Scientist: The target is small ribosomal subunit protein bS6 from the Patescibacteria group: MAKEKWTYRLIFELDPSFKTEDCESVFDGIKFFGKGFGITFDKPESMGTKELAYEINGFNRAGFWVMRFLLDKKKSFDAFNVFLNREKKIIRYLILKI

The starting design is a 74-residue minibinder: MKKKRSKRILFYSIEEELKEAKSKKSIKKIFKKLLKILKEQGVEVVGVSGKNEKDIFKMIVEYYEIILEKIIAQ

The predicted pose of the binder on its target:
């Protein structure tokens, strides 16, 4: 069995009422931006709709998503964080290195 | 199995400390403790949305359980 090569996780929350095309628009934006910085994403995985611990921007529930990725080049995460912070469809996000 | 239960107990303990914290200084200390525990478990937070430590803490705890369950299920 191959070792896990996807060492990063982008976890993000979307409007739970989004249809597939709305979600895919967000995924495509993330993939397009990341490609410019040598980031390679695995396919998005749904973690389901979950209640939030507190209300955020009028949401008390959210669709939870994970995109695993590799960082092919030594680059600052600052630009990636700026992009994610500017994406209004993303309620919250978290990036983990494992 | 024991490892997963131990992590949940640690997070519950930190969550209780946060509920009882009365000052921004106390909240920051508890948050740093959470980040240290995550790093000792091989998990490093490298990006996060959010403006204050309580909101970030709640998000990290919620996401960590989800991520840990996914990792274990592999």
């Amino acid at each position: 069995m191959a070792k896990e090569k996807w060492t990063y996780r982008l976890i993000f929350e979307l409007d739970p009422s989004f249809k597939t095309e709305d979600c895919e628009s967000v995924f495509d934006g993330i993939k397009f931006f990341g490609k410019g910085f040598g980031i390679t994403f695995d396919k998005p995985e749904s973690m389901g709709t979950k209640e939030l611990a507190y209300e955020i921007n009028g949401f008390n529930r959210a669709g939870f998503w994970v995109m695993r990725f590799l960082l092919d080049k030594k680059k600052s995460f600052d630009a990636f964080n700026v992009f994610l912070n500017r994406e209004k469809k993303i309620i919250r996000y978290l990036i983990l290195k494992i | 199995m024991k490892k997963k239960r131990s992590k949940r107990i640690l997070f519950y303990s930190i969550e209780e400390e946060l509920k009882e914290a009365k000052s921004k200084k106390s909240i920051k200390k508890i948050f740093k403790k959470l980040l240290k525990i995550l790093k000792e478990q091989g998990v490093e937070v490298v990006g996060v949305s959010g403006k204050n430590e309580k909101d970030i803490f709640k998000m990290i705890v919620e996401y960590y359980e989800i991520i840990l369950e996914k990792i274990i299920a592999q």

Where do they meet?

Colleague: The binder's strand, from Glu44 to the loop residue Ser49, pairs through its backbone with the target's Tyr93, Ile95 and Lys97. The binder's third helix lies across the neighboring sheet, covering target Ile11, Met47 and Phe64, with charged residues around the rim. All structures here are models, and every effect on binding comes from a calculation rather than an experiment.

Scientist: What does E44D/G47V do in the binder's strand?

Colleague: The pair is computed to be unfavorable. Binder Glu44 and Gly47 make backbone hydrogen bonds with target Lys97 and Ile95, but after the swaps the binder has no reliable placement. Neither swap can be singled out, and the starting design remains the current lead.

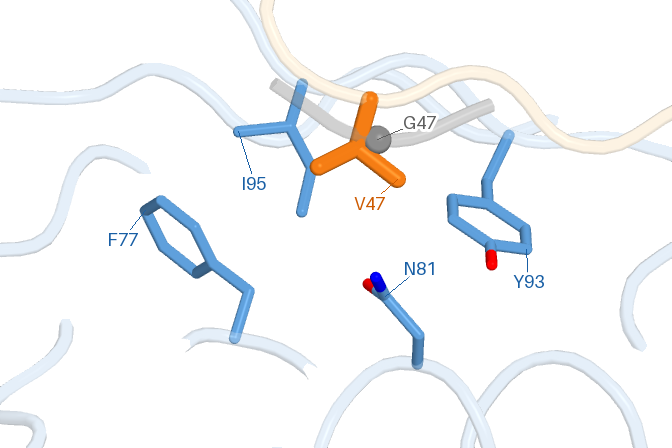
G47V near target Phe77, Asn81, Tyr93 and Ile95, with the old side chain gray, the new one orange and target residues blue. Each close-up shows one of several predicted models, with close polar atoms joined by dashes; only those that persist from model to model count as bonds in the text.

Scientist: And V45I, in the same strand?

Colleague: It is computed to be neutral. Valine rests against target Leu96, and isoleucine also reaches Leu94. Meanwhile, binder Ile66 loses touch with target Lys50 and Phe64, so gains and losses may cancel. Valine stays.

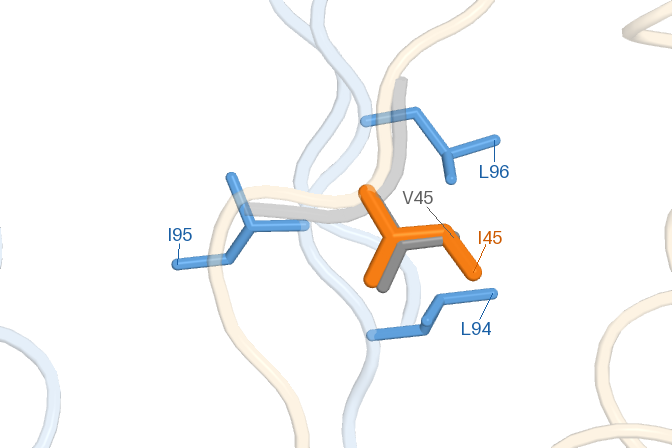
V45I beside target Leu94, Ile95 and Leu96.

Scientist: What about I71V, late in the third helix?

Colleague: Little change is expected. Both side chains meet target Ile98, so the extra carbon seems dispensable. The current lead keeps isoleucine.

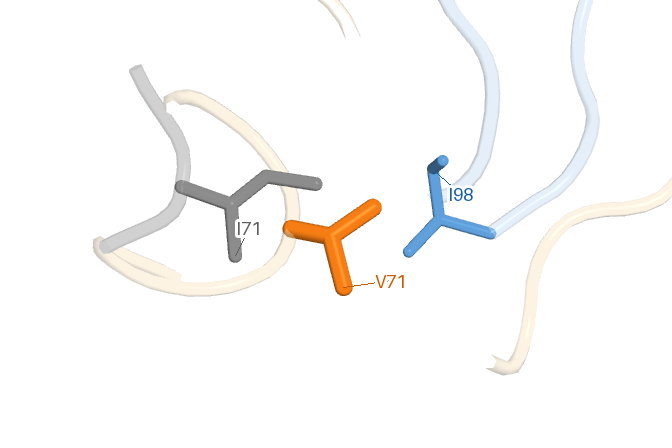
I71V beside target Ile98.

Scientist: How does S49F/D55N fare?

Colleague: Together they are expected to hurt. Phenylalanine lies against target Arg92 and Tyr93 and preserves the backbone pairing, but loses serine's additional hydrogen bond to the Tyr93 backbone. In the helix, asparagine turns a faint contact with target Tyr54 into a hydrogen bond. Losing the serine hydroxyl may be the cost, though the pair leaves that open. Neither is kept.

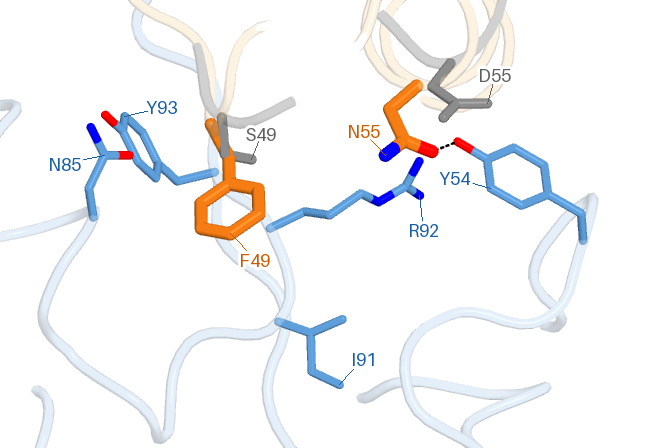
S49F/D55N with target Tyr54, Asn85, Ile91, Arg92 and Tyr93.

Scientist: What happens with V48A, back in the strand?

Colleague: That swap is computed to be favorable and enters the current lead. Valine presses against target Leu94, whereas alanine only grazes it, Asn81 and Tyr93. Elsewhere, binder Ser49 gains contact with target Arg92, and binder Ile71 with target Arg9 and Ile11, while a repulsion between binder Glu62 and target Glu13 disappears. Less bulk may let the whole binder settle better.

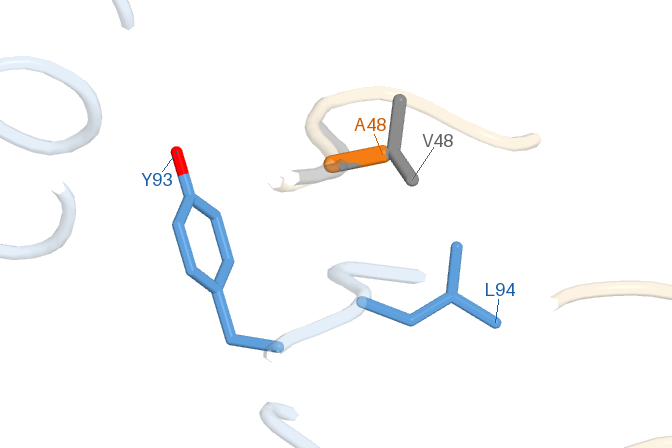
V48A beside target Tyr93 and Leu94.

Scientist: What comes of G47P/I66A?

Colleague: This design is expected to hurt binding and is dropped. The binder shifts, position 47 exchanges its backbone pairing with target Ile95 for a bond to Asn81, and binder Ser49 loses its bonds to target Tyr93. In the helix, alanine touches target Met47 where isoleucine touched Lys50. Proline lacks the amide hydrogen used in strand pairing, making it a plausible cause, but alanine may contribute.

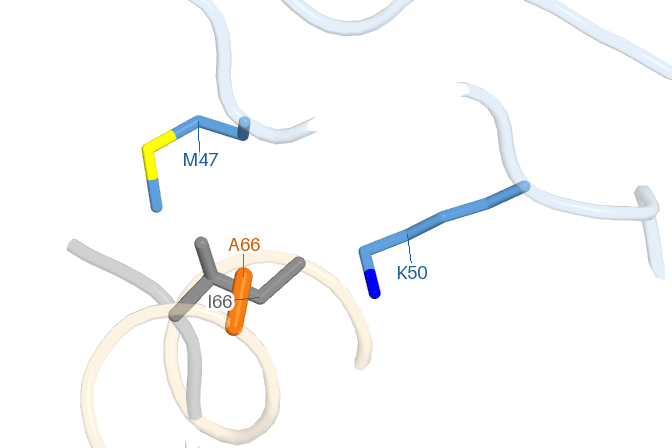
I66A near target Met47 and Lys50, with the old binder laid onto the new pose.

Scientist: And V46P/Q74E?

Colleague: The combination is computed to be unfavorable. Proline retains valine's contacts with target Tyr8, Phe77 and Ile95, but not its backbone bond to Ile95. At the binder's tip, glutamine only brushes target Arg9 and Arg68, while glutamate sits near the similarly charged Glu45. Either the broken pairing or the repulsion could be responsible. The current lead stands.

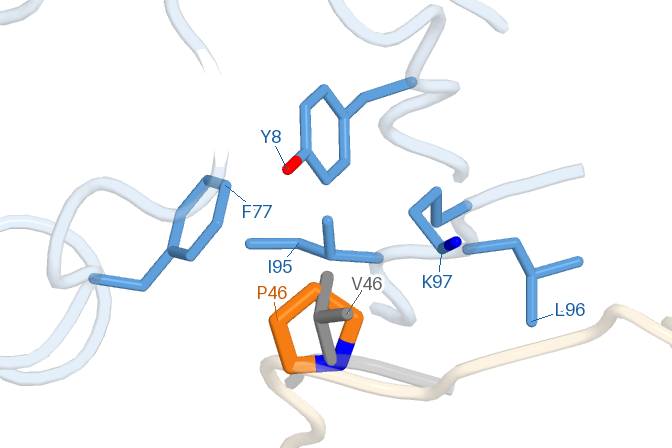
V46P with target Tyr8, Phe77, Ile95, Leu96 and Lys97.

Scientist: What about D55A/I66L, both in the third helix?

Colleague: These are expected to help, and both join the current lead. Aspartate hardly reaches target Tyr54, whereas the alanine's backbone bonds to target Arg92. Leucine extends isoleucine's contact with target Lys50 to Met47 and Phe64, a greasy patch suited to it. Binder Met59 also picks up target Ile11 and Glu13. The helix seems better seated, although the credit can't be divided.

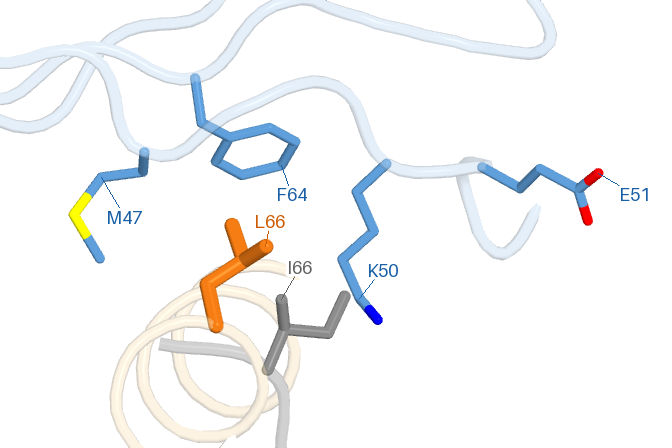
I66L with target Met47, Lys50, Glu51 and Phe64.

Scientist: Does I60V make a difference in that helix?

Colleague: It is expected to hurt, so isoleucine stays. Both residues touch target Leu94, but with valine, binder Met59 loses target Ile11 and Glu13, while binder Tyr63 gains contacts. Isoleucine may help position the helix, though these mixed changes don't settle the reason.

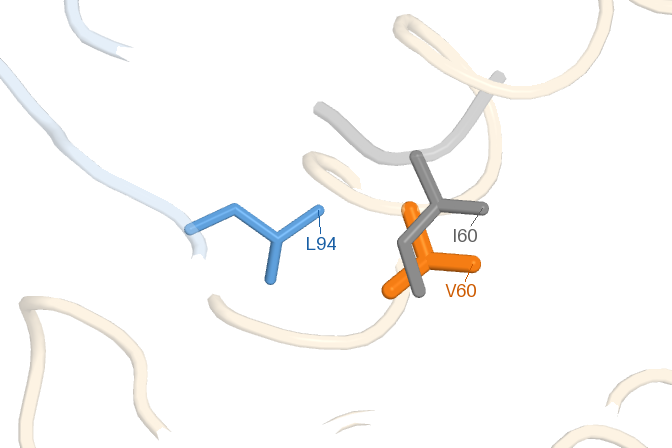
I60V beside target Leu94.

Scientist: What does G47E do?

Colleague: Glutamate there is computed to be unfavorable and isn't kept. It preserves glycine's backbone bond to target Ile95 and adds contacts with Asn81, Tyr93 and Ile95. It finds no salt bridge, however, so the likely problem is a long, charged side chain squeezed into a tight space.

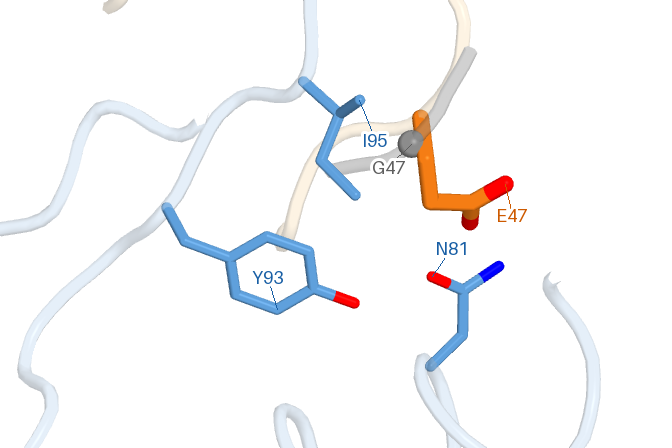
G47E with target Asn81, Tyr93 and Ile95.

Scientist: And G47V by itself?

Colleague: It too is expected to hurt. Valine keeps the backbone bond and meets target Phe77, Asn81, Tyr93 and Ile95, but binder Ser49 loses contact with target Arg92, and binder Met59 with target Ile11. Since an uncharged residue also costs something, crowding looks like the shared problem. Glycine remains.

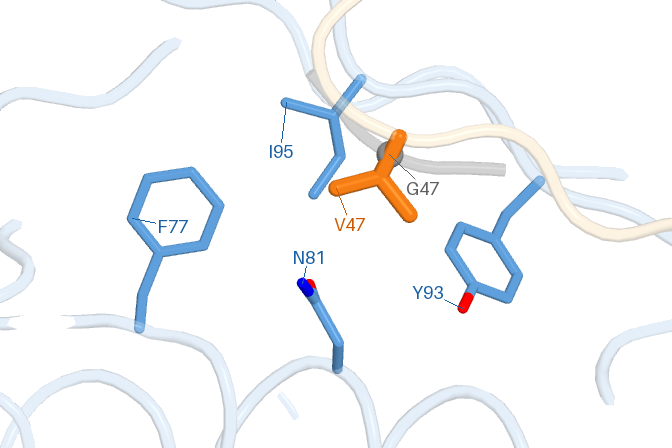
G47V with target Phe77, Asn81, Tyr93 and Ile95.

Scientist: How about V45R/G47A?

Colleague: That design is computed to be strongly unfavorable and is set aside. In the current lead, binder Val45 rests on target Leu96 and binder Gly47 pairs with target Ile95. After the swaps, no trustworthy arrangement emerges. Arginine is a poor chemical match for a leucine surface, but this pair alone can't assign the blame.

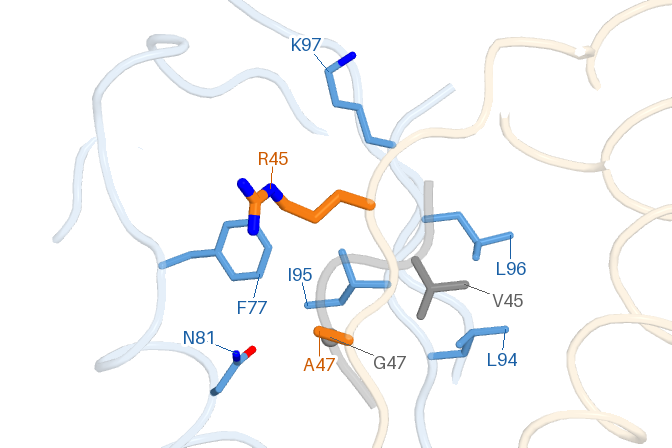
V45R/G47A near target Phe77, Asn81, Leu94, Ile95, Leu96 and Lys97.

Scientist: What is the result of V46F/I67E?

Colleague: The two are expected to help, and they carry forward. Phenylalanine keeps valine's backbone bond and its contacts with target Tyr8, Phe77 and Ile95, and adds Lys97. A ring plausibly suits those aromatic neighbors. In the helix, isoleucine only skims target Met47, whereas glutamate lies against it and forms a salt bridge with target Arg9. Either swap could supply the gain.

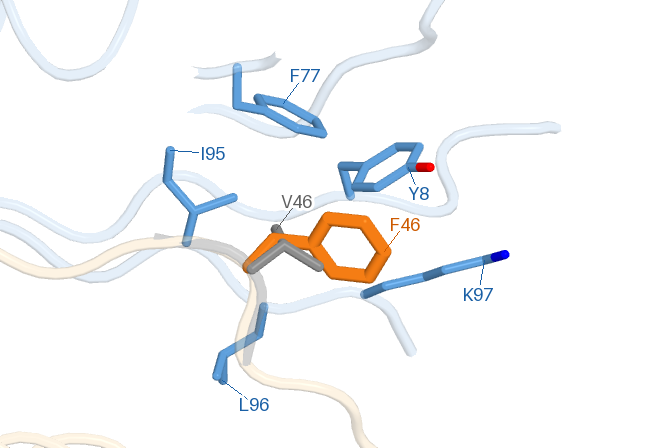
V46F with target Tyr8, Phe77, Ile95, Leu96 and Lys97.

Scientist: And F46M/Y63I on that background?

Colleague: They are expected to hurt badly, so both rings stay. Methionine reaches the same target residues as phenylalanine, though a flexible chain may fit them less snugly. At binder position 63, isoleucine keeps target Ile11 and trades Leu96 for Leu94, but cannot make tyrosine's hydrogen bond to Arg9. Which loss matters more is unresolved.

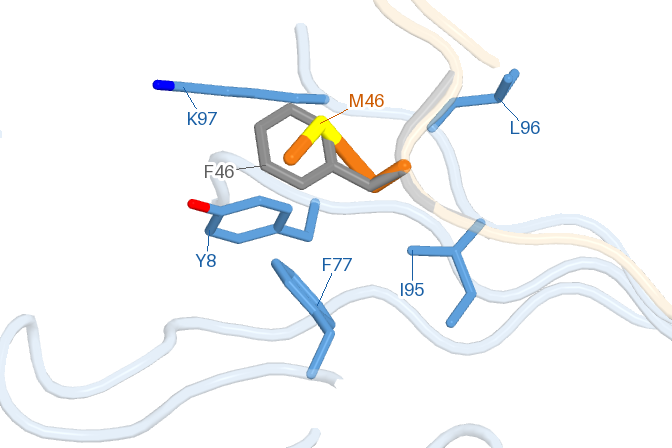
F46M with target Tyr8, Phe77, Ile95, Leu96 and Lys97.

Scientist: What about E40D/E62D, which preserves the charges?

Colleague: It is computed to be unfavorable and isn't adopted. Binder position 40, in the second helix, has no lasting target contact either way. At position 62, aspartate keeps the salt bridge with target Arg92 but loses glutamate's contact with Leu52 and its hydrogen bond to the Ala53 backbone. Shorter reach may explain this, as may aspartate's weaker preference for helices at either position.

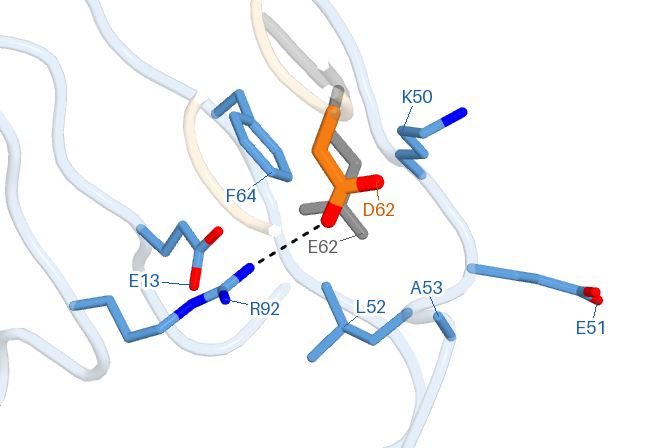
E62D with target Glu13, Lys50, Glu51, Leu52, Ala53, Phe64 and Arg92.

Scientist: What does I30A do in the second helix?

Colleague: It is expected to hurt a great deal, and isoleucine is retained. Neither residue consistently touches the target, so the interface contacts offer no explanation. Isoleucine may support the binder's own core, holding its strand and helix in place.

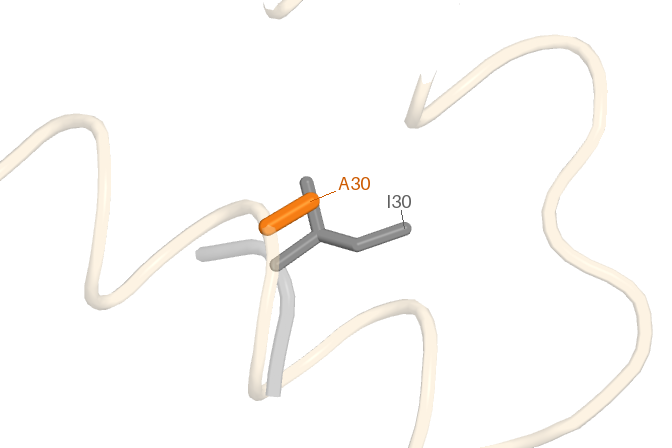
I30A, with no target residue close enough to be drawn.

Scientist: And G47A alone?

Colleague: This one is computed to be about neutral, so glycine stays. Alanine keeps the backbone bond to target Ile95 and adds a side-chain contact with it. Binder Ala48 loses its bond to target Tyr93, as it does with glutamate or valine at position 47, so that loss hardly explains their penalties. A methyl group apparently fits, which also points toward arginine as the trouble in V45R/G47A, although the background differs.

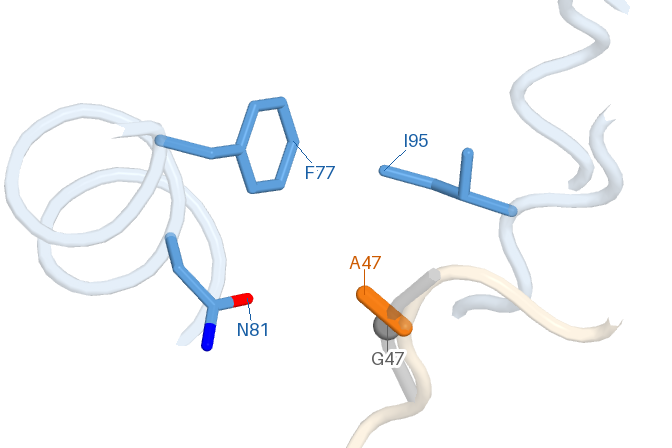
G47A with target Phe77, Asn81 and Ile95.

Scientist: What happens with L66Y in the third helix?

Colleague: Tyrosine is computed to be favorable and joins the current lead. Leucine touches target Met47, Lys50 and Phe64. Tyrosine keeps Met47, reaches target Val66 and Glu45, and hydrogen-bonds to that glutamate. Its ring and hydroxyl seem well suited to a spot where greasy surface meets a charged rim. Binder Phe46 also gains contact with target Trp6.

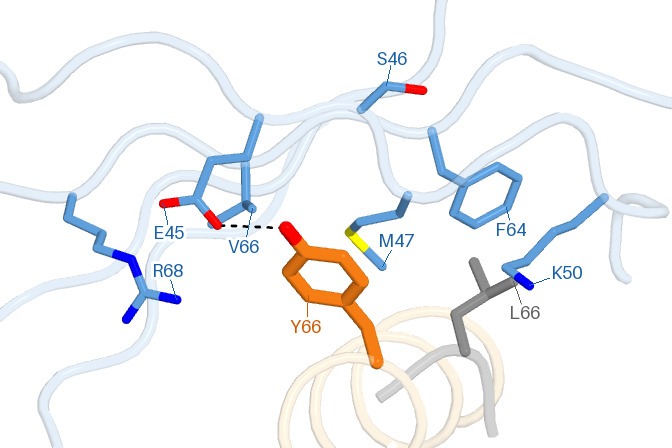
L66Y with target Glu45, Ser46, Met47, Lys50, Phe64, Val66 and Arg68.

Scientist: Which design comes out best overall?

Colleague: That one, combining V46F/V48A/D55A/I66Y/I67E. It is computed to be far more favorable than the start, with a confidently modelled interface. Its sequence is: MKKKRSKRILFYSIEEELKEAKSKKSIKKIFKKLLKILKEQGVEVFGASGKNEKAIFKMIVEYYEYELEKIIAQ

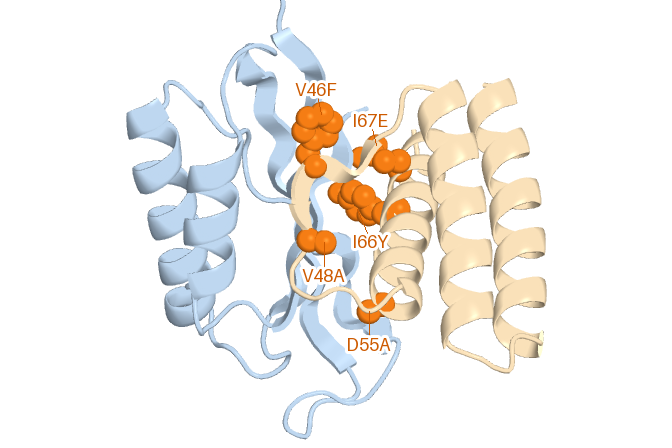
The whole final complex, with the target pale blue, the binder pale orange and side chains that differ from the start as orange spheres.

Scientist: So what does this target want from a binder?

Colleague: The predictions favor unbroken backbone pairing with target Tyr93, Ile95 and Lys97. Along the binder's strand, they prefer valine or isoleucine at 45, glycine or alanine at 47, and alanine over valine at 48. Phe46 against the target's aromatic cluster and Ser49 bonded to the Tyr93 backbone also look suitable, though that evidence comes from paired swaps.

In the binder's helix, Met59 covers the sheet around target Ile11 and Leu94, and isoleucine is preferred over valine at 60. Tyrosine is favored at 66, bonding to target Glu45. With less certainty, so are alanine at 55, tyrosine at 63 facing target Arg9, and glutamates at 62 and 67, which in the final model pair with target Lys50 and Arg68.

The predictions argue against side chains larger than alanine at binder position 47 and against trimming Ile30 to alanine, even though it lies away from the target. Proline in the strand and arginine at 45 also look best avoided.